Client: The target is the flagellar transcriptional regulator FtcR from Brucella abortus.

Target sequence: MIVVVDDRDMVTEGYSSWFGREGITTTGFTPTDFDEWVESVPEQDIMAIEAFLIGECADQHRLPARIRERCKAPVIAVNDRPSLEHTLELFQSGVDDVVRKPVHVREILARINAIRRRAGASATSGADGTQLGPIRVFSDGRDPQINGIDFPLPRRERRILEYLIANRGRRLNKVQIFSAIYGIFDSEVEENVVESHISKLRKKLRGQLGFDPIDSKRFLGYCINIE

Starting minibinder: MSAYRRMALRFFDEDTLEILERVFYRFMRRRRRRHHHHHLSEEEEEEELVQFLRDLGAIPPPQ

The two are predicted to dock like this:
């Protein structure tokens, strides 16, 4: 999930629709609502956020410090024509990148992934993955691997697989999975979307492994286990 | 076909433009329901739509 902060509701909803074309869920805030949310959001939910996109707003330079108090996700500022002084101020405030408009959301995603990859590489060399039998997942946004071979997944399916593996042997209902992947603000109808993503994930795992490692019990949820 | 659409389609596909236009017109409907005094001409509406696309960074600013 990407969080978008801008003074204008039409702009945050526009990004939500635009990123949605790329399979990316967003949650939009005004700066005032964001301040309230970032203080109160559960640790589990904020750790599921992949990046923060901050648009032009009155206290744009103050937002990175508030985000950094809660997590290390990439923070990208998107500005029309920032002066050199404003750009330096933004980097001093803690943004990872300043992107000048016009910019396609695919470029924003590529910059997010580059920042996350650099952070993962800096953390450790080759020790960052989580293994479950033949399956290896990463926390930095890379595609999973099966038997050391890249196993590309759409972002939602990848995040579900990561979450199941992090909780291996434990049965997770769709509400828990939804909350881990989408956050609390997308709760109205989206639980059924989890089932669709998991169905697609199970088919792909069966195709690559020769078996389905995800056990499903109606009304009780999902568990990944390899034995 | 309007001039803004020809310009916008140089930068992204028609499906993306239609989705963004749908967002814009949804907000215009909400505005009319709350403030029945906000009646815009077709030209004024197009200018606001173009400004929305610029605010997103979907199209370049005017020269």

Consultant: None of these binders has been made or assayed, so all structures and outcomes are predictions.

Client: What does F52G do, in the binder's third helix?

Consultant: The mutant underperforms in silico, so the starting design remains the incumbent, the best so far. Binder Phe52 rests against target Met10 and Gly14, whereas with glycine no reliable pose emerges. Removing the ring probably takes away hydrophobic cover for that stretch of target helix.

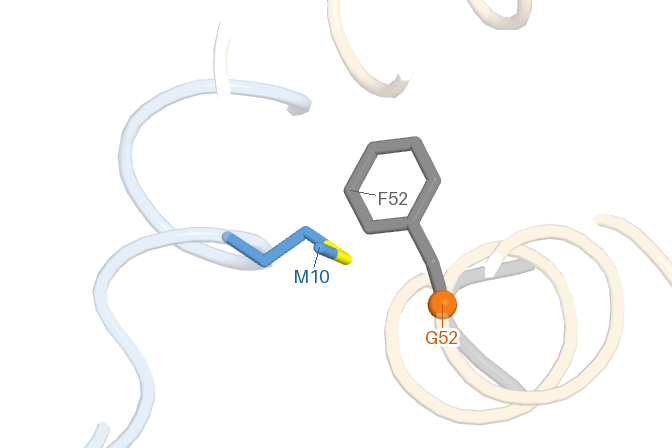
F52G near target Met10, with the old binder laid onto the new pose, the old side chain gray, the new one orange and the target's residues blue. In every panel, a dashed line is a polar contact in that particular model; some don't hold up in repeat predictions, and the text doesn't count them.

Client: What about I19A, L49I and L56V together?

Consultant: Predicted affinity increases, and this mutant becomes the incumbent. In the binder's second helix, Ile19 lies against target Ser17 and Arg21; the smaller Ala19 keeps Arg21 and makes a backbone hydrogen bond to Ser17, perhaps by allowing a closer approach. In the third helix, position 49 has no steady target contact either way. Val56 retains leucine's contacts with target Gly14, Tyr15 and Trp18 but misses Val11. This mutant alone cannot tell us which substitution helps.

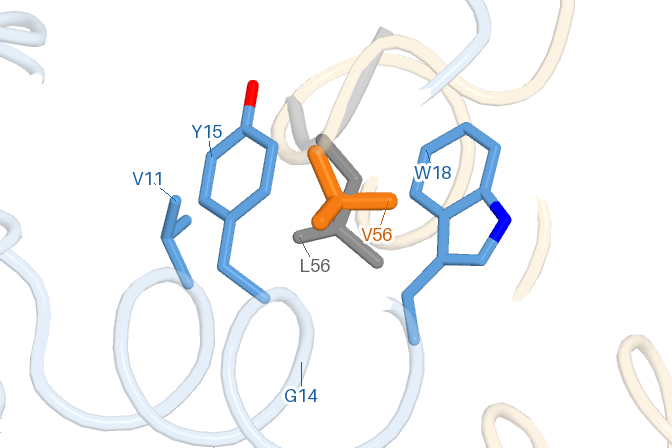
L56V beside target Val11, Gly14, Tyr15 and Trp18.

Client: And G57D, in the loop after the third helix?

Consultant: It is predicted to bind far worse. Binder Gly57 forms a backbone-to-backbone hydrogen bond with target Val103, and the aspartate mutant cannot be placed with confidence. The loop may need glycine's small size or its freedom to adopt unusual backbone angles.

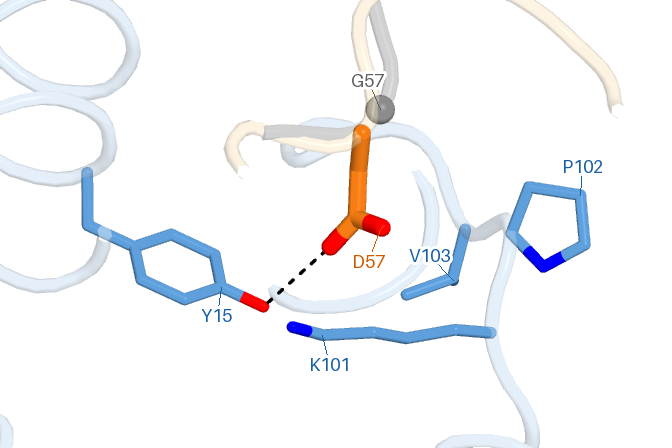
G57D near target Tyr15, Lys101, Pro102 and Val103, with the old binder overlaid on the new pose.

Client: How does F27M fare, in the second helix?

Consultant: The predicted effect is negative. Methionine touches the same target residues as phenylalanine, Asp9, Met10 and Glu13, so those contacts don't explain it. A rigid ring may fit this surface better than a flexible chain. Contacts also shift elsewhere, and binder Ala19 loses its hydrogen bond to target Ser17.

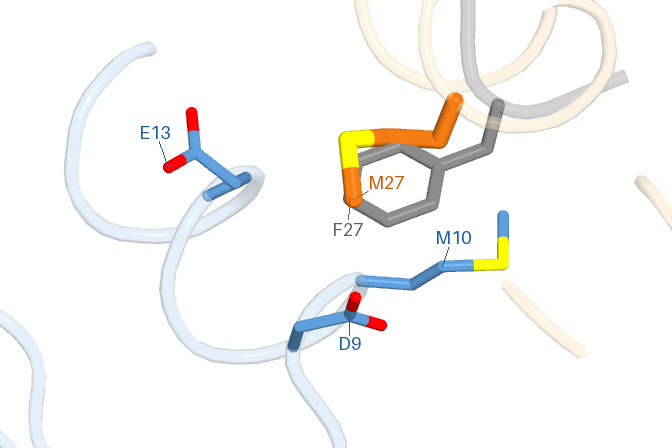
F27M beside target Asp9, Met10 and Glu13.

Client: What happens with F27R?

Consultant: Predicted affinity decreases sharply. Arginine forms salt bridges with target Asp9 and Glu13 and still touches Met10, but binder Ala19 loses target Ser17 and Arg21, and binder Val23 loses target Gly14. Complementary charge apparently cannot replace the ring's fit.

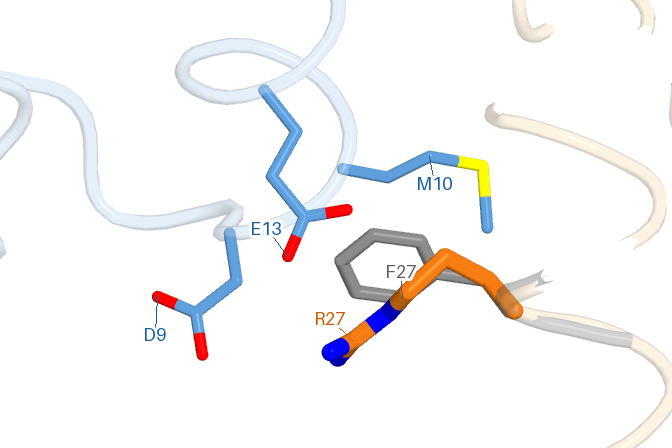
F27R with target Asp9, Met10 and Glu13, the old binder superimposed on the new pose.

Client: Suppose D15E, F27V and D55S are combined.

Consultant: That mutant is predicted to bind worse. Glu15, in the binder's second helix, preserves the salt bridge to target Arg21. Val27 reaches only Met10 of the ring's target partners. In the third helix, Ser55 keeps aspartate's backbone hydrogen bond to target Lys101 but gives up its packing and salt bridge with target Arg8. Either loss could matter.

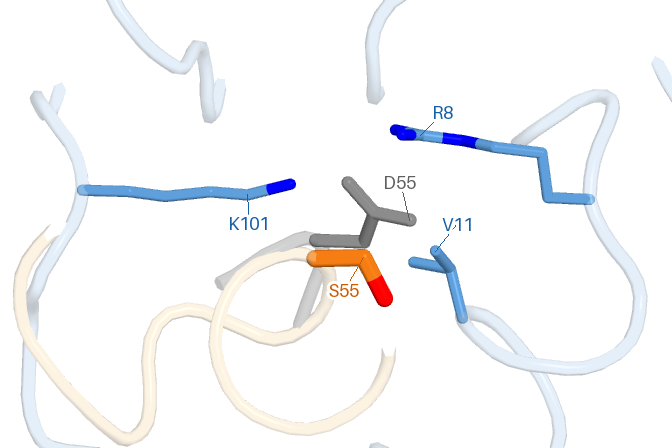
D55S near target Arg8, Val11 and Lys101.

Client: What does G57M do?

Consultant: It is predicted to destabilize the complex greatly. Methionine keeps the backbone bond to target Val103 and adds packing against target Tyr15, Val78, Lys101, Val103 and Ile108. Meanwhile, binder Ala19 and Val23 lose contacts along the target helix. Making room for a side chain here may disturb the rest of the interface, so extra local contacts need not be a gain.

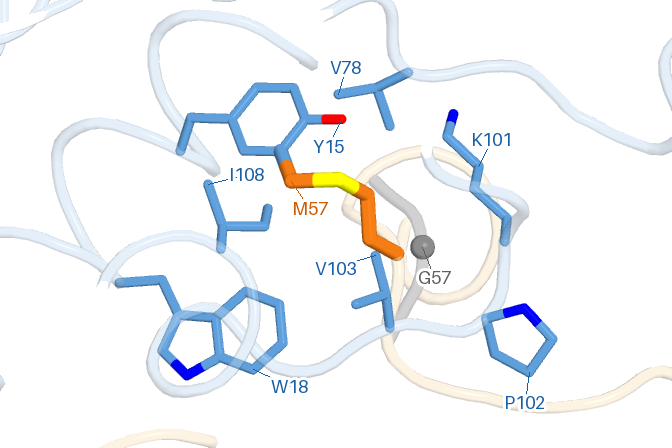
G57M among target Tyr15, Val78, Lys101, Val103 and Ile108.

Client: How about V23K, F24W and D55E?

Consultant: This mutant underperforms badly in silico. In the incumbent, Val23 sits against target Glu13 and Gly14, Phe24 grazes target Met10, and Asp55 engages target Arg8 and Lys101. The mutant adopts a different pose in which none of the new residues holds a steady contact. All are larger and might crowd the original fit, but their effects cannot be separated.

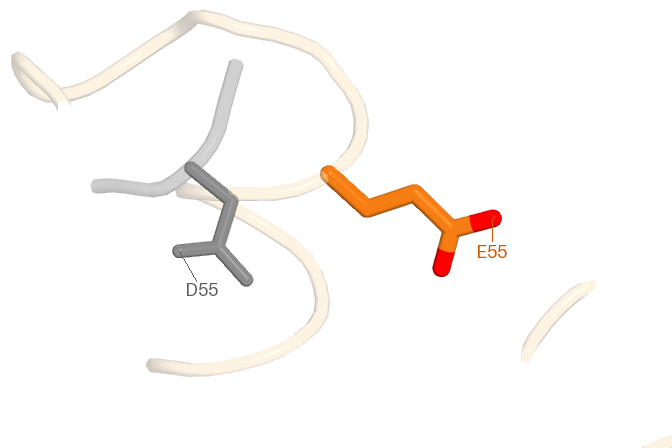
D55E with the old binder laid onto the new pose and no target residue close enough to draw.

Client: And G57Y?

Consultant: The predicted effect is strongly negative. Where glycine bonds to the backbone of target Val103, tyrosine yields no dependable pose. Acidic, flexible hydrophobic and aromatic replacements all fare poorly, which suggests that the loop needs glycine itself.

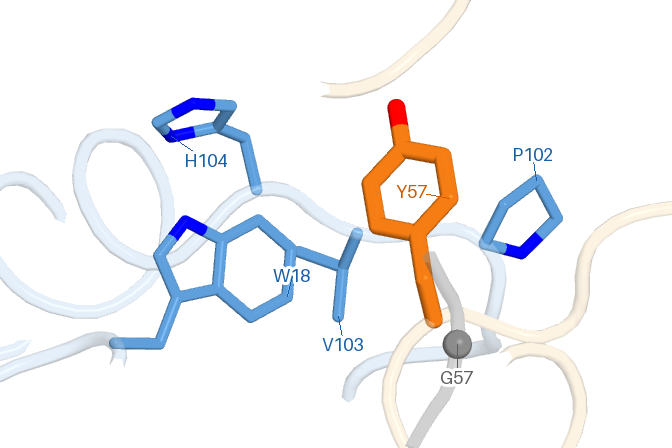
G57Y near target Trp18, Pro102, Val103 and His104, with the old binder overlaid on the new pose.

Client: What about V56L, which restores the starting residue?

Consultant: It slightly outperforms the incumbent in silico and replaces it. Leucine keeps target Gly14 and Tyr15, including the backbone hydrogen bond to Tyr15, and trades target Trp18 for Val11. Its longer reach may suit this hydrophobic patch. The earlier gain therefore seems to come from I19A, L49I or both, which are carried forward.

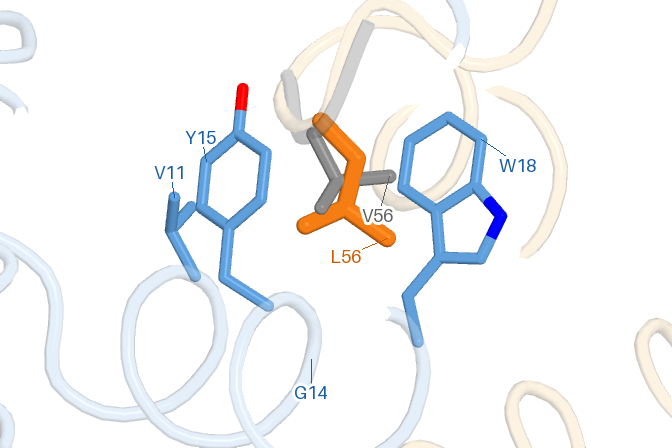
V56L beside target Val11, Gly14, Tyr15 and Trp18.

Client: How does M28L compare?

Consultant: Predicted affinity is about the same, and the incumbent stays. Neither hydrophobic residue makes steady target contact from this second-helix position. Binder Asp15 and Thr16 lose their contacts with target Arg21, at no evident cost.

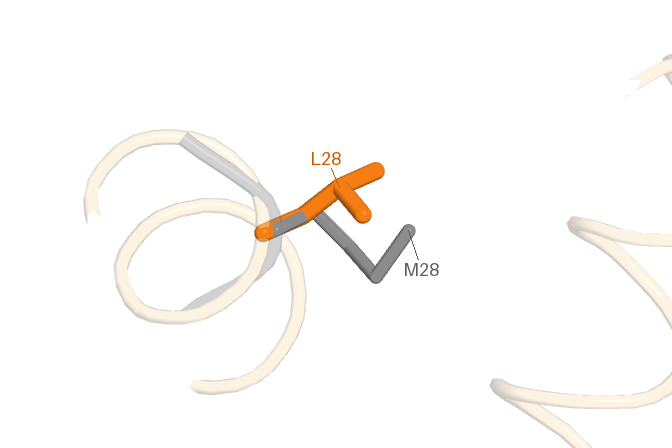
M28L, with no target residue near enough to draw.

Client: And E18D, in the same helix?

Consultant: The predicted effect is essentially neutral, so it is not kept. Binder position 18 has no lasting target contact with either residue, and the charge is conserved. Binder Ala19 loses target Arg21 and binder Leu20 loses target Trp18, without shifting the outcome.

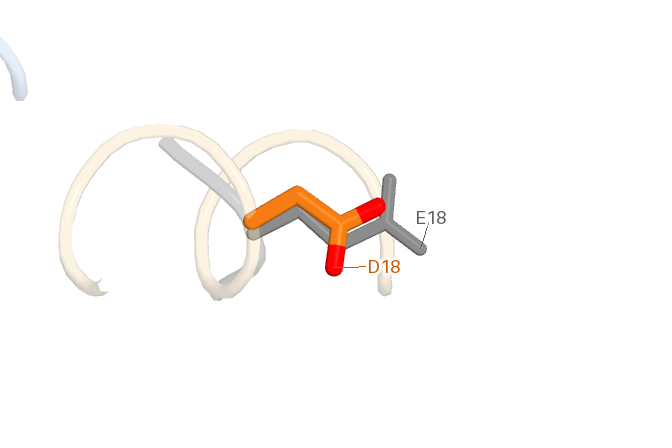
E18D, with no target residue within drawing range.

Client: What comes of R22P, F27L and V50A?

Consultant: Together they are predicted to bind far worse. Binder positions 22 and 50 have no steady target contact before or after, while Leu27 keeps target Asp9 and Met10 but loses Glu13. Proline may distort the second helix, and alanine may loosen the third helix's packing within the binder, though neither is isolated here.

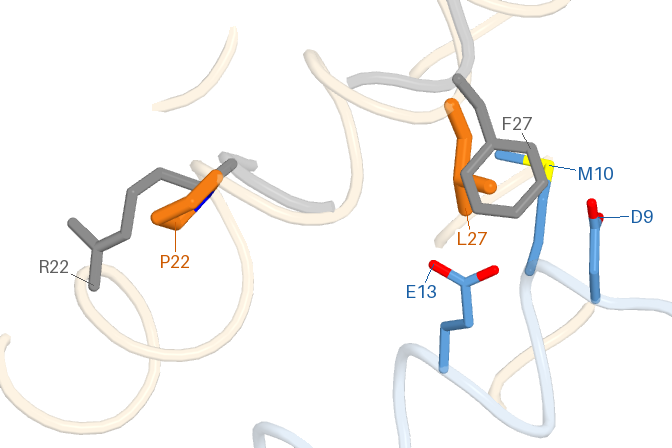
F27L and R22P with target Asp9, Met10 and Glu13, the old binder superimposed on the new pose.

Client: What does F27L do alone?

Consultant: Predicted affinity decreases, though less than with the triple substitution. Here leucine touches target Met10 and Glu13 but not Asp9, and the contacts around target Arg21 rearrange. As with methionine, hydrophobicity alone seems a poor substitute for phenylalanine's broad, flat face.

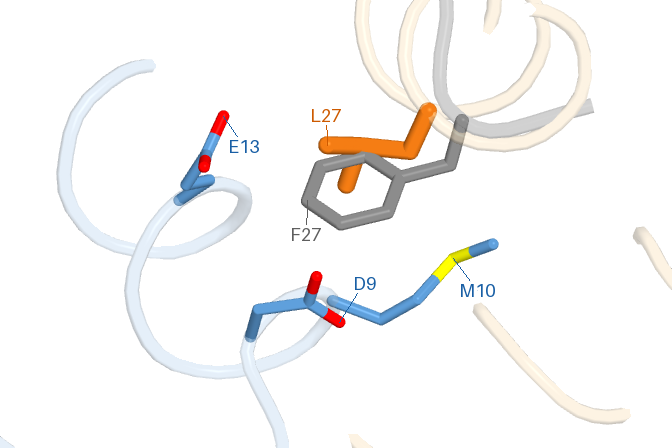
F27L beside target Asp9, Met10 and Glu13.

Client: How about F12V, F27Y and L56N?

Consultant: The combination is predicted to destabilize the complex severely. In the incumbent, loop residue Phe12 touches target Trp18 and His104, Phe27 covers target Asp9, Met10 and Glu13, and Leu56 meets target Val11, Gly14 and Tyr15. The mutant has no trustworthy pose. Polar asparagine on a hydrophobic patch is one plausible cause, but the smaller valine or tyrosine's hydroxyl could also contribute.

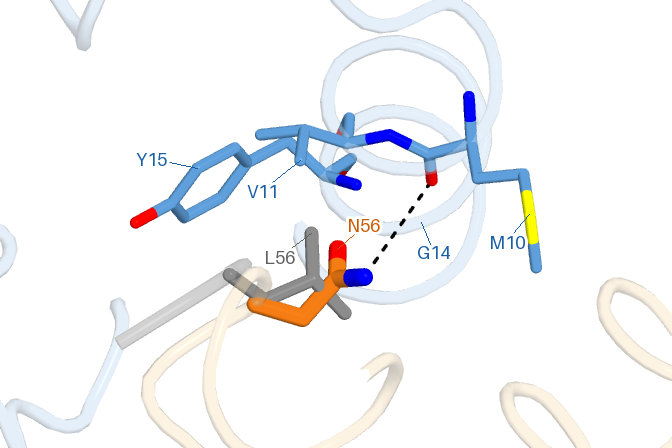
L56N near target Met10, Val11, Gly14 and Tyr15, with the old binder overlaid on the new pose.

Client: What about F11N, in the first helix?

Consultant: It is predicted to bind slightly better and becomes the incumbent. Both phenylalanine and asparagine only brush target His104, so the contacts don't explain the gain. A polar residue may simply suit a position at the edge of the interface.

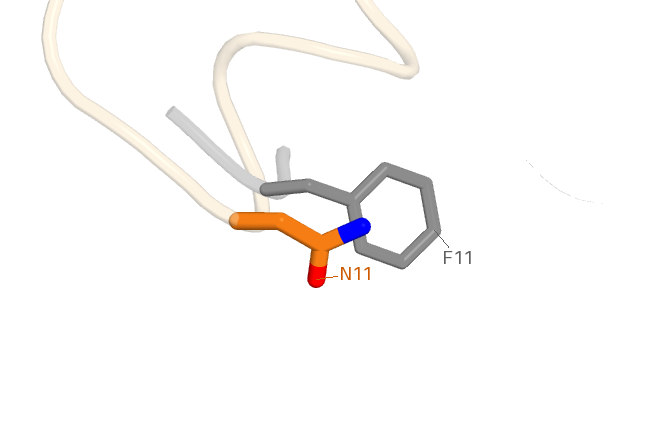
F11N, with no target residue close enough to show.

Client: And S2P, E18D and F52G together?

Consultant: That mutant underperforms by a wide margin in silico. Binder position 2, in a loop, and position 18 still make no steady target contact. Gly52 only skims target Met10, where phenylalanine covers both Met10 and Gly14, and binder Ala19 and Asp55 lose contacts too. F52G is a likely contributor, since alone it lowers predicted affinity in the starting design, whereas E18D alone changes little. The share of S2P is unknown.

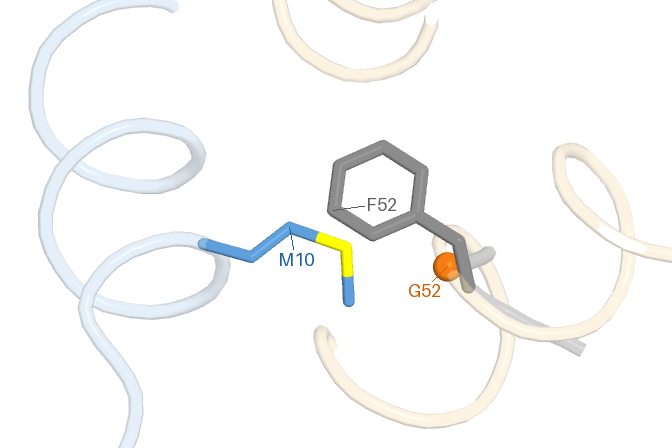
F52G near target Met10, with the old binder laid onto the new pose.

Client: Which design is best overall?

Consultant: The one carrying F11N, I19A and L49I. It is predicted to bind far better than the start, with moderate confidence in its modelled interface.

Its sequence is: MSAYRRMALRNFDEDTLEALERVFYRFMRRRRRRHHHHHLSEEEEEEEIVQFLRDLGAIPPPQ

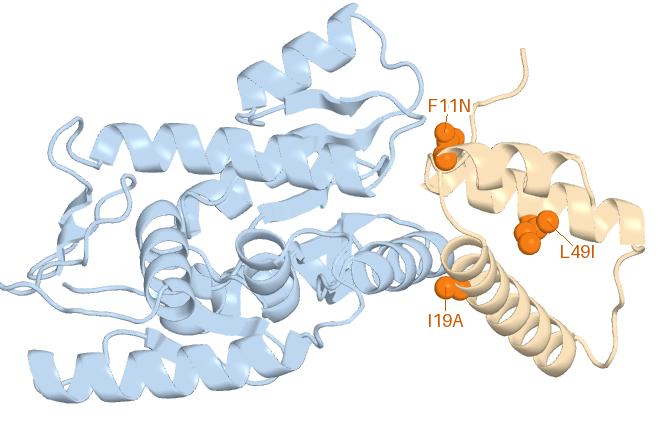
The whole final complex, with the target pale blue, the binder pale orange and the side chains of F11N, I19A and L49I as orange spheres.

Client: What does this target want from a binder?

Consultant: The predictions favor hydrophobic cover along the target helix from Asp9 to Arg21. That means phenylalanine at binder positions 27 and 52 around target Met10, and leucine, narrowly ahead of valine, at 56 against target Val11, Gly14 and Tyr15. Binder Phe12, Leu20, Val23 and Ala58 extend the cover over target Gly14 and Trp18, though none is varied alone. A small residue at 19 appears to suit target Ser17, but its benefit cannot be separated from that of L49I.

Around that core, the favored design pairs binder Asp55 with target Arg8, binder Asp15 with target Arg21, and binder Arg26 and Arg30 with target Glu13. Glycine at 57 supplies the backbone bond to target Val103, and asparagine is slightly preferred to phenylalanine at peripheral position 11.

The predictions argue against adding a side chain at 57, stripping the ring from 52, or exchanging the ring at 27 for an aliphatic or positively charged chain. Proline within the second helix, larger residues at 23 and 24, and a polar residue at 56 also look risky, although that evidence comes only from combined substitutions.